Reading the interface of a minibinder against a bacterial DUF6036 protein

The starting design is a helical minibinder of 74 residues that rests its second and third helices against a bacterial DUF6036 domain-containing protein. All structures here are computed models of the pair, and every outcome is a prediction drawn from them, not a measurement.

Target sequence: MRNALDKSGLKKFMRAIAASAPTRGHYRIYITGGGTAVEMGWRESTLDVDLSVDREDVLRDVQAIKEKLNINIELASPADFVPALPGSDDRHVHILTLQNVSFYHYDPYGQFLSKVVRGFEKDLRDADSLIRSGLVVPERMKSLLGRIPKEIYQKYPNLSPSAVERAVLKYLERYPTG

Starting design: MTFYERMLAVYQKYKDNGDKRIQKILKEMKKLIDKIKKILDKGDVSNEDFWDKLYYEVVLSRLHGRLEKALAAQ

In silico complex, binder last:
Amino acid sequence: MRNALDKSGLKKFMRAIAASAPTRGHYRIYITGGGTAVEMGWRESTLDVDLSVDREDVLRDVQAIKEKLNINIELASPADFVPALPGSDDRHVHILTLQNVSFYHYDPYGQFLSKVVRGFEKDLRDADSLIRSGLVVPERMKSLLGRIPKEIYQKYPNLSPSAVERAVLKYLERYPTG
Amino acid sequence: MTFYERMLAVYQKYKDNGDKRIQKILKEMKKLIDKIKKILDKGDVSNEDFWDKLYYEVVLSRLHGRLEKALAAQ
């Protein structure tokens, strides 16, 4: 059984990945889900951390690192499940840089969208944390949602634009507009 | 062939490869293949099963790509 990952364990993972990374060029790693919640301090630990990378070579030793640290980190991104929002690459939140490897929280608006669309109790608690921390502003989420090109939904056959919009707008009613 | 059947065939083709890196990838792939099989065997799947299967399929697809790179480097 894999250990639950806390903030200290996440830091150990980051150090191990950076130490094993190829030395030429720069690498970017984007953390989502439970990893963001633990790093931000909303949860003490998580059983699931997903990450994505700009250049896959950075993960050349990841299976050995996962085994050594007994952690459950997988390659997946919010964009695998819901459309990426316009300007997503400019909204990643820097965590730290170790040598030539920079770690980010994946675009909080993309994380929020995936949480609300999936919509289970744990997902909605994370979505609430994203809003209450100020990382996701409800009015901006509504604006970005309206700018998703309809054609993108062809990549997500289980989703429709209207169902996604309805789910997000309904969830956001929990937060007063003023 | 279904995605499950294709991934099982990939696993069976390479399961006896002696390379440690390949063995580690295959071990992780087998865990996901088994999880997908368990959901497929239910007949009626819950909404949670649907999202779990989609997640397992994404992760398995990434592992398959990493397996291909590891095999090419032999």

On the binder's helix 3, W51 lies against target V117, R118 and F120, while L54, Y55 and V58 gather around target F81, and R62 pairs with target D80. On helix 2, K24 reaches the target helix bearing Q63 and E67.

1. Problem: Binder K24 touches target Q63 and forms a salt bridge with E67. What does K to Y at position 24 do? Solution: The mutant ranks better and becomes the current lead. Y24 lies across target Q63, A64 and E67, suggesting that a broad ring suits this helix surface more than a flexible charged chain. Binder R66 also replaces K69 as the partner of target E56.

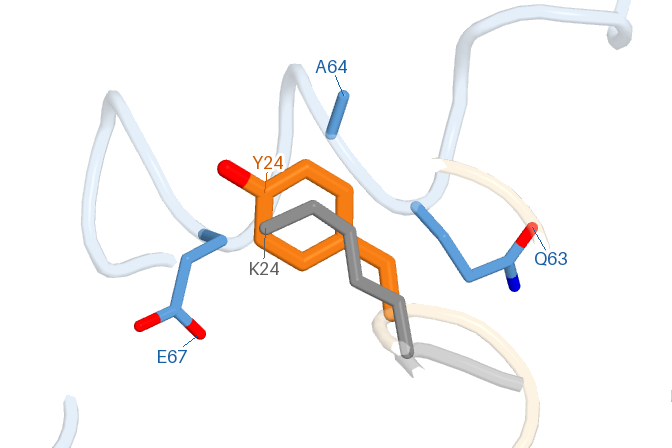
K to Y at position 24, with the old side chain gray, the new one orange, and target Q63, A64 and E67 blue. Dashes in these pictures mark polar contacts in a single prediction; some don't hold up in repeat predictions, and the text doesn't count them.

2. Problem: In the current lead, K27 pairs with target E67, and E28 bridges to target R2 and K66 while sitting near the acids E67 and E74. What follows from K to N at position 27 with E to S at position 28? Solution: Predicted binding is about the same, so neither is kept. The salt bridges go, and S28 hydrogen bonds to target Q63. That bond and reduced repulsion may offset the loss.

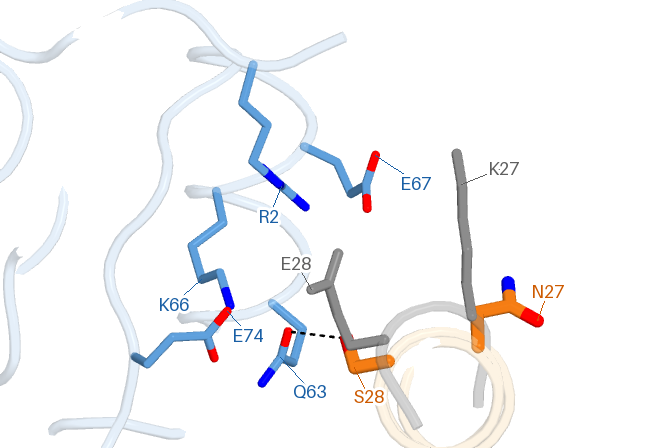
E to S at position 28 and K to N at position 27, with target R2, Q63, K66, E67 and E74.

3. Problem: Binder E28 pairs with target R2 and K66, and E48 on helix 3 touches target F120. How do E to D at position 28 and E to R at position 48 fare? Solution: Together they are expected to enhance affinity, and both enter the current lead. D28 keeps the salt bridges and adds a hydrogen bond to target Q63, while R48 still touches F120. The shorter acid may fit this polar patch better, although the mutant does not separate the two effects.

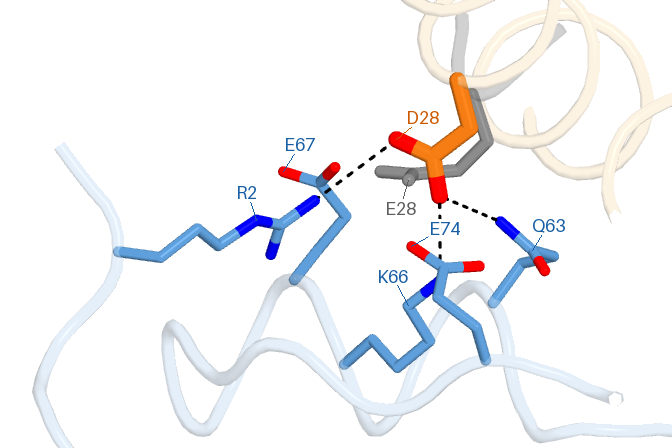
E to D at position 28, among target R2, Q63, K66, E67 and E74.

4. Problem: Binder V59 on helix 3 leans on target E74. What about V to Y at position 59? Solution: It ranks about level and is not adopted. Y59 reaches target D50, E74 and A76 and hydrogen bonds to D50, but binder Y55 loses its own bond there. One tyrosine seems merely to take over from the other.

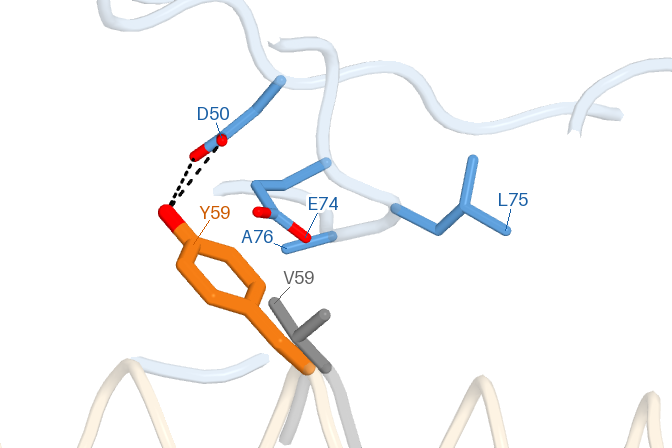
V to Y at position 59, beside target D50, E74, L75 and A76.

5. Problem: Binder Q12 on helix 1 has no lasting target contact, whereas R62 lies against target L75 and pairs with D80. What happens with Q to L at position 12 and R to K at position 62? Solution: Expected affinity hardly moves, and the current lead stands. L12 stays off the target and K62 keeps both interactions, so either positive side chain appears to serve.

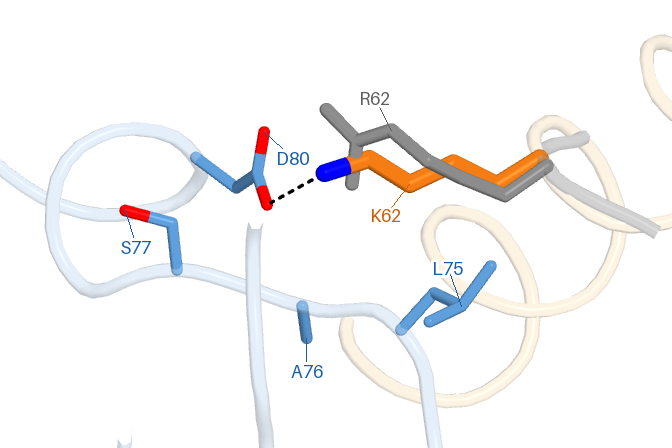
R to K at position 62, near target L75 and D80.

6. Problem: Binder R21 on helix 2 grazes target R60, and N47 on helix 3 grazes target F120. Do R to D at position 21 and N to Y at position 47 change the ranking? Solution: The mutant ranks much the same and is set aside. D21 has no lasting contact, while Y47 meets target F120 and hydrogen bonds to the backbone of V117 and R118. Why these additions bring no gain is unclear.

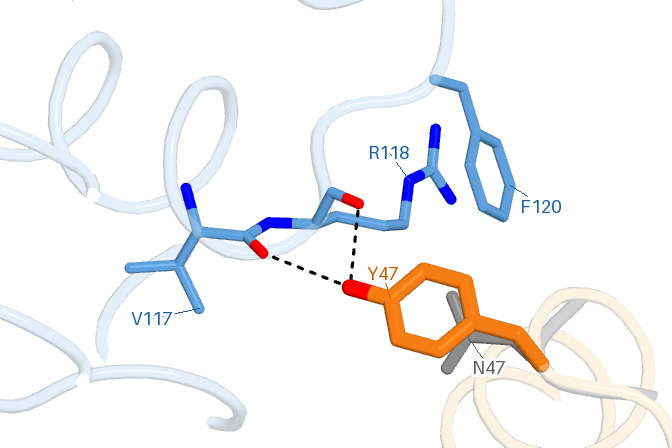
N to Y at position 47, with target V117, R118 and F120.

7. Problem: Binder R48 touches target F120, and Y55 lies among target D50, E74 and F81, hydrogen bonding to D50. What comes of R to F at position 48 with Y to I at position 55? Solution: The mutant is predicted to bind far worse and is dropped. F48 still meets F120, but I55 retains only F81. Losing the tyrosine's reach and hydroxyl is the likelier cause, though the two mutations are not tested apart.

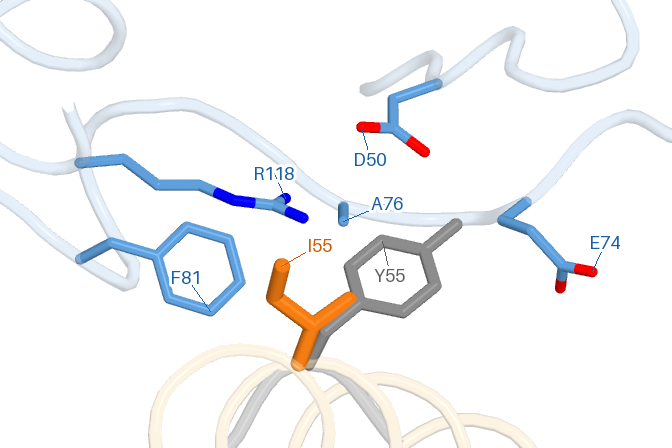
Y to I at position 55, with target D50, E74 and F81.

8. Problem: Binder I25 on helix 2 rests against target Q63. How does I to P at position 25 turn out? Solution: Predicted affinity is essentially unchanged, and I25 stays. P25 keeps the contact. Proline usually strains a helix, but may be tolerated this close to the helix's beginning.

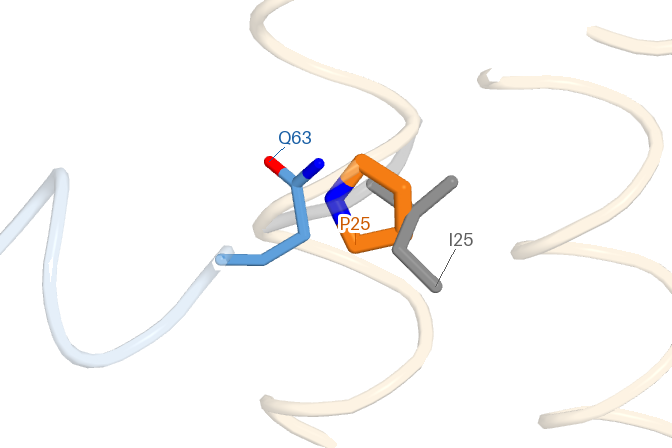
I to P at position 25, next to target Q63.

9. Problem: Binder N47 skims target F120, and R62 engages target L75 and D80. Where do N to M at position 47 and R to Y at position 62 leave us? Solution: The mutant ranks alongside the current lead, which is retained. M47 settles against F120, and Y62 touches L75 and D80, hydrogen bonding to the latter. A neutral donor may substitute for the salt bridge, though M47 could be compensating.

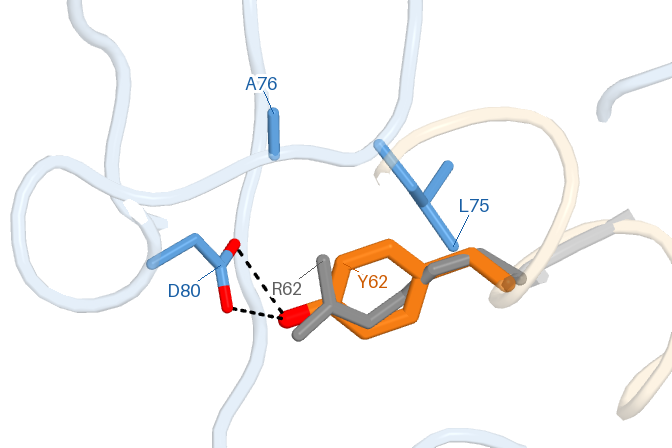
R to Y at position 62, with target L75, A76 and D80.

10. Problem: Take binder R62 again, lying along target L75 and paired with D80. What does R to V at position 62 do? Solution: It is expected to reduce affinity sharply, so R62 stays. V62 still touches L75 but offers nothing to D80. Since the lysine and tyrosine mutants both engage D80 and hold their rank, a polar link to that acid appears to be what matters.

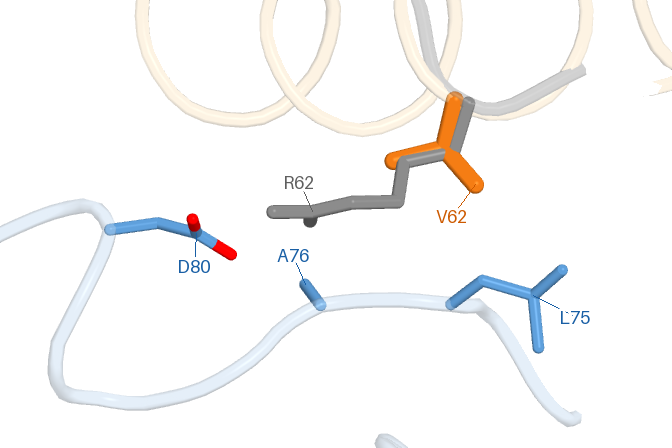
R to V at position 62, with target L75, A76 and D80.

11. Problem: Binder K27 lies against target E67 in a salt bridge. What is the effect of K to A at position 27? Solution: The mutant is predicted to bind about as well, and the current lead is unchanged. A27 has no lasting contact, so the bridge seems dispensable, as exposed ion pairs often are.

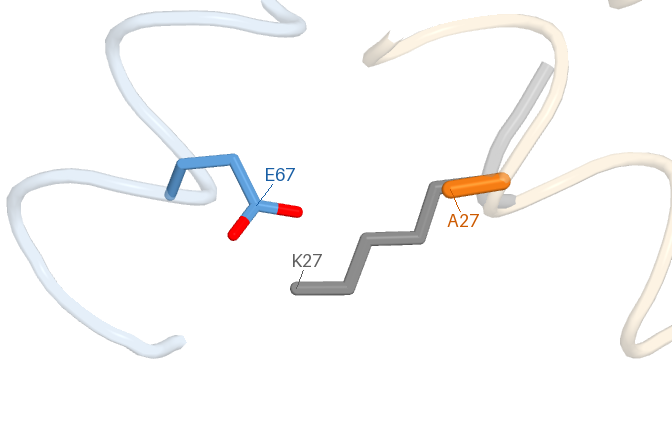
K to A at position 27, near target E67.

12. Problem: Binder Y24 covers target Q63, A64 and E67, and D28 bonds with target R2, K66 and Q63. What about Y to R at position 24 with D to Q at position 28? Solution: This is expected to be a weaker binder and is not kept. R24 touches Q63 and A64 and pairs with E67, while binder K27 loses that pairing. Q28 only brushes the target. Losing the ring, the acid's bonds or both could be responsible.

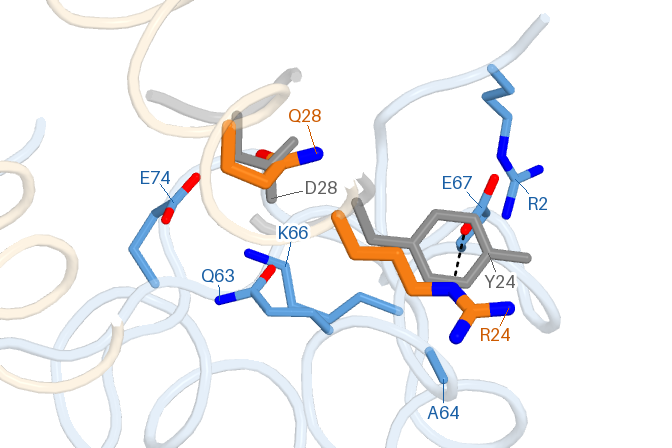
Y to R at position 24 and D to Q at position 28, with target R2, Q63, A64, K66 and E67.

13. Problem: Binder L54 on helix 3 sits against target F81. How does L to M at position 54 compare? Solution: The two rank about equally, and leucine remains. M54 also meets F81, which suggests that either hydrophobic chain can cover the ring.

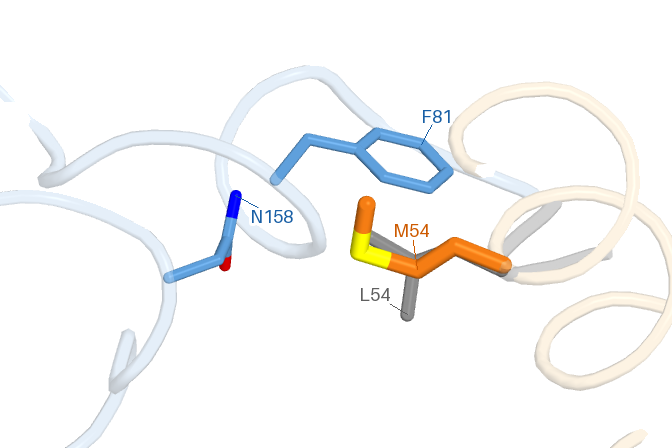
L to M at position 54, with target F81 and N158.

14. Problem: Binder N47 makes only glancing contact with target F120. What does N to H at position 47 bring? Solution: No real change in affinity is expected, and it is not carried forward. H47 rests on F120 and hydrogen bonds to the backbone of target R118. As with tyrosine and methionine, extra contact here seems to count for little.

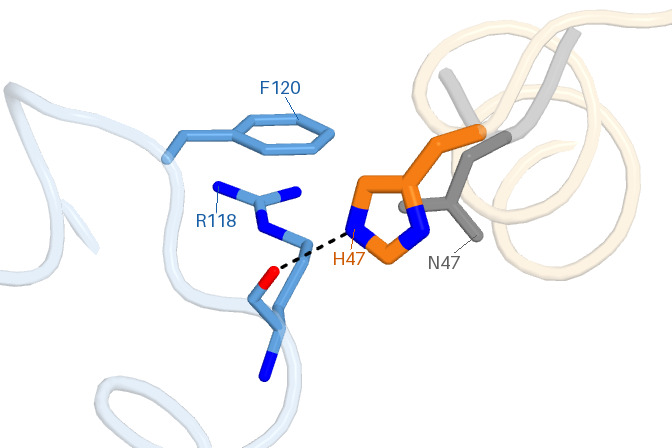
N to H at position 47, beside target R118 and F120.

15. Problem: Binder R48 meets target F120, and R62 meets target L75 and D80. How do R to E at position 48 and R to K at position 62 fare? Solution: Predicted binding is similar, and the current lead holds. Both new residues keep the old contacts. Charge at position 48 thus seems unimportant, pointing indirectly to D28 as the source of the gain in mutant 3.

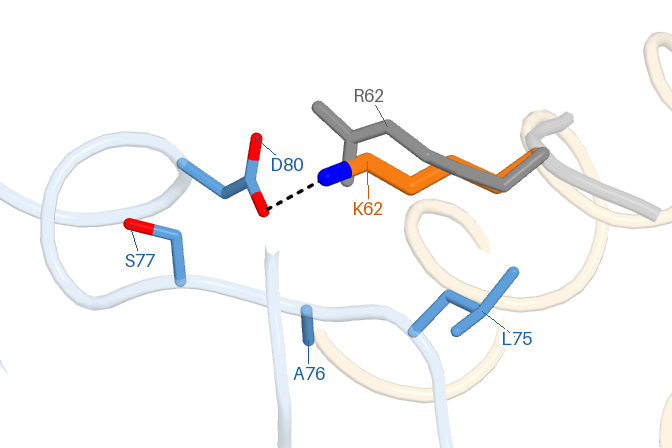
R to K at position 62, with target L75, A76, S77 and D80.

16. Problem: Binder R21 just reaches target R60. What follows from R to S at position 21? Solution: The ranking stays about the same, and R21 is retained. S21 makes no lasting contact, so any repulsion between the arginines is probably minor.

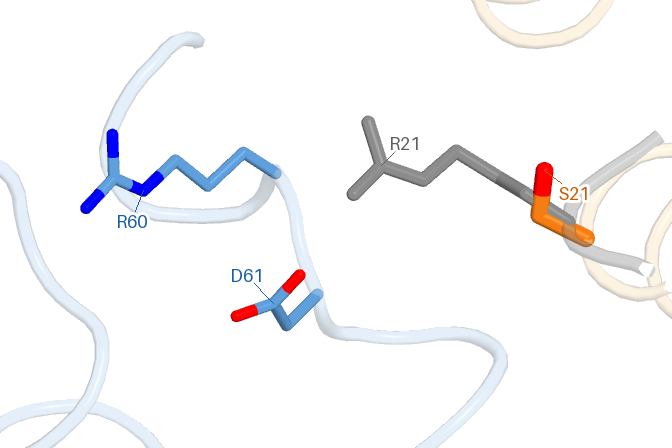
R to S at position 21, near target R60 and D61.

17. Problem: Binder V10 on helix 1 has no lasting target contact. What does V to I at position 10 do? Solution: The mutant is expected to be an equally strong binder, more or less, and is not adopted. I10 also stays clear of the target, which probably explains the result, although binder K69 picks up a salt bridge to target E56.

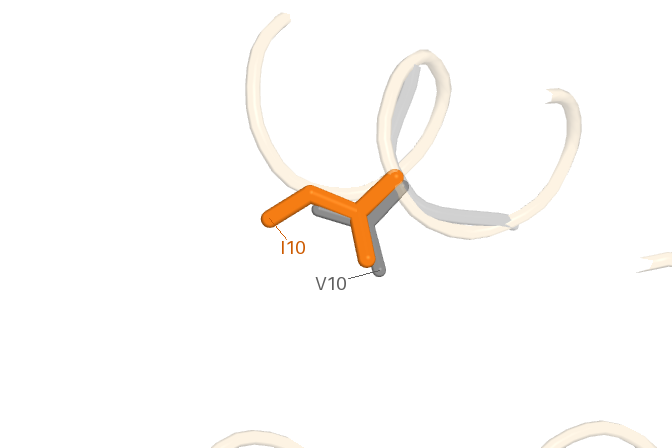
V to I at position 10, with no target residue close enough to draw.

The best design overall is mutant 3, carrying K to Y at position 24, E to D at position 28 and E to R at position 48. It ranks far better than the start, and its interface is modelled with confidence.

Final design: MTFYERMLAVYQKYKDNGDKRIQYILKDMKKLIDKIKKILDKGDVSNRDFWDKLYYEVVLSRLHGRLEKALAAQ

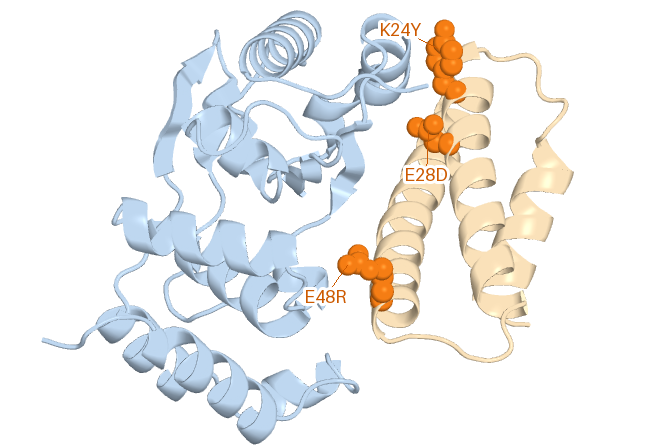
The whole final complex, with the target pale blue, the binder pale orange and the side chains that differ from the start as orange spheres.

What, then, does this target want? On binder helix 2, the predictions favor tyrosine at position 24 over target Q63, A64 and E67, and probably a short acid at position 28 to engage target R2, K66 and Q63. On helix 3, they favor a long side chain at position 62 that can salt bridge or hydrogen bond to target D80, and most likely tyrosine at position 55, spanning target D50, E74 and F81. Binder W51, L54 and V58 supply hydrophobic contact, though only position 54 is varied, and it accepts methionine. Binder positions 21, 27 and 47 tolerate change without reward. The predictions argue against short, purely hydrophobic residues at position 62 and probably 55, and against giving up the ring at 24 and the acid at 28 together.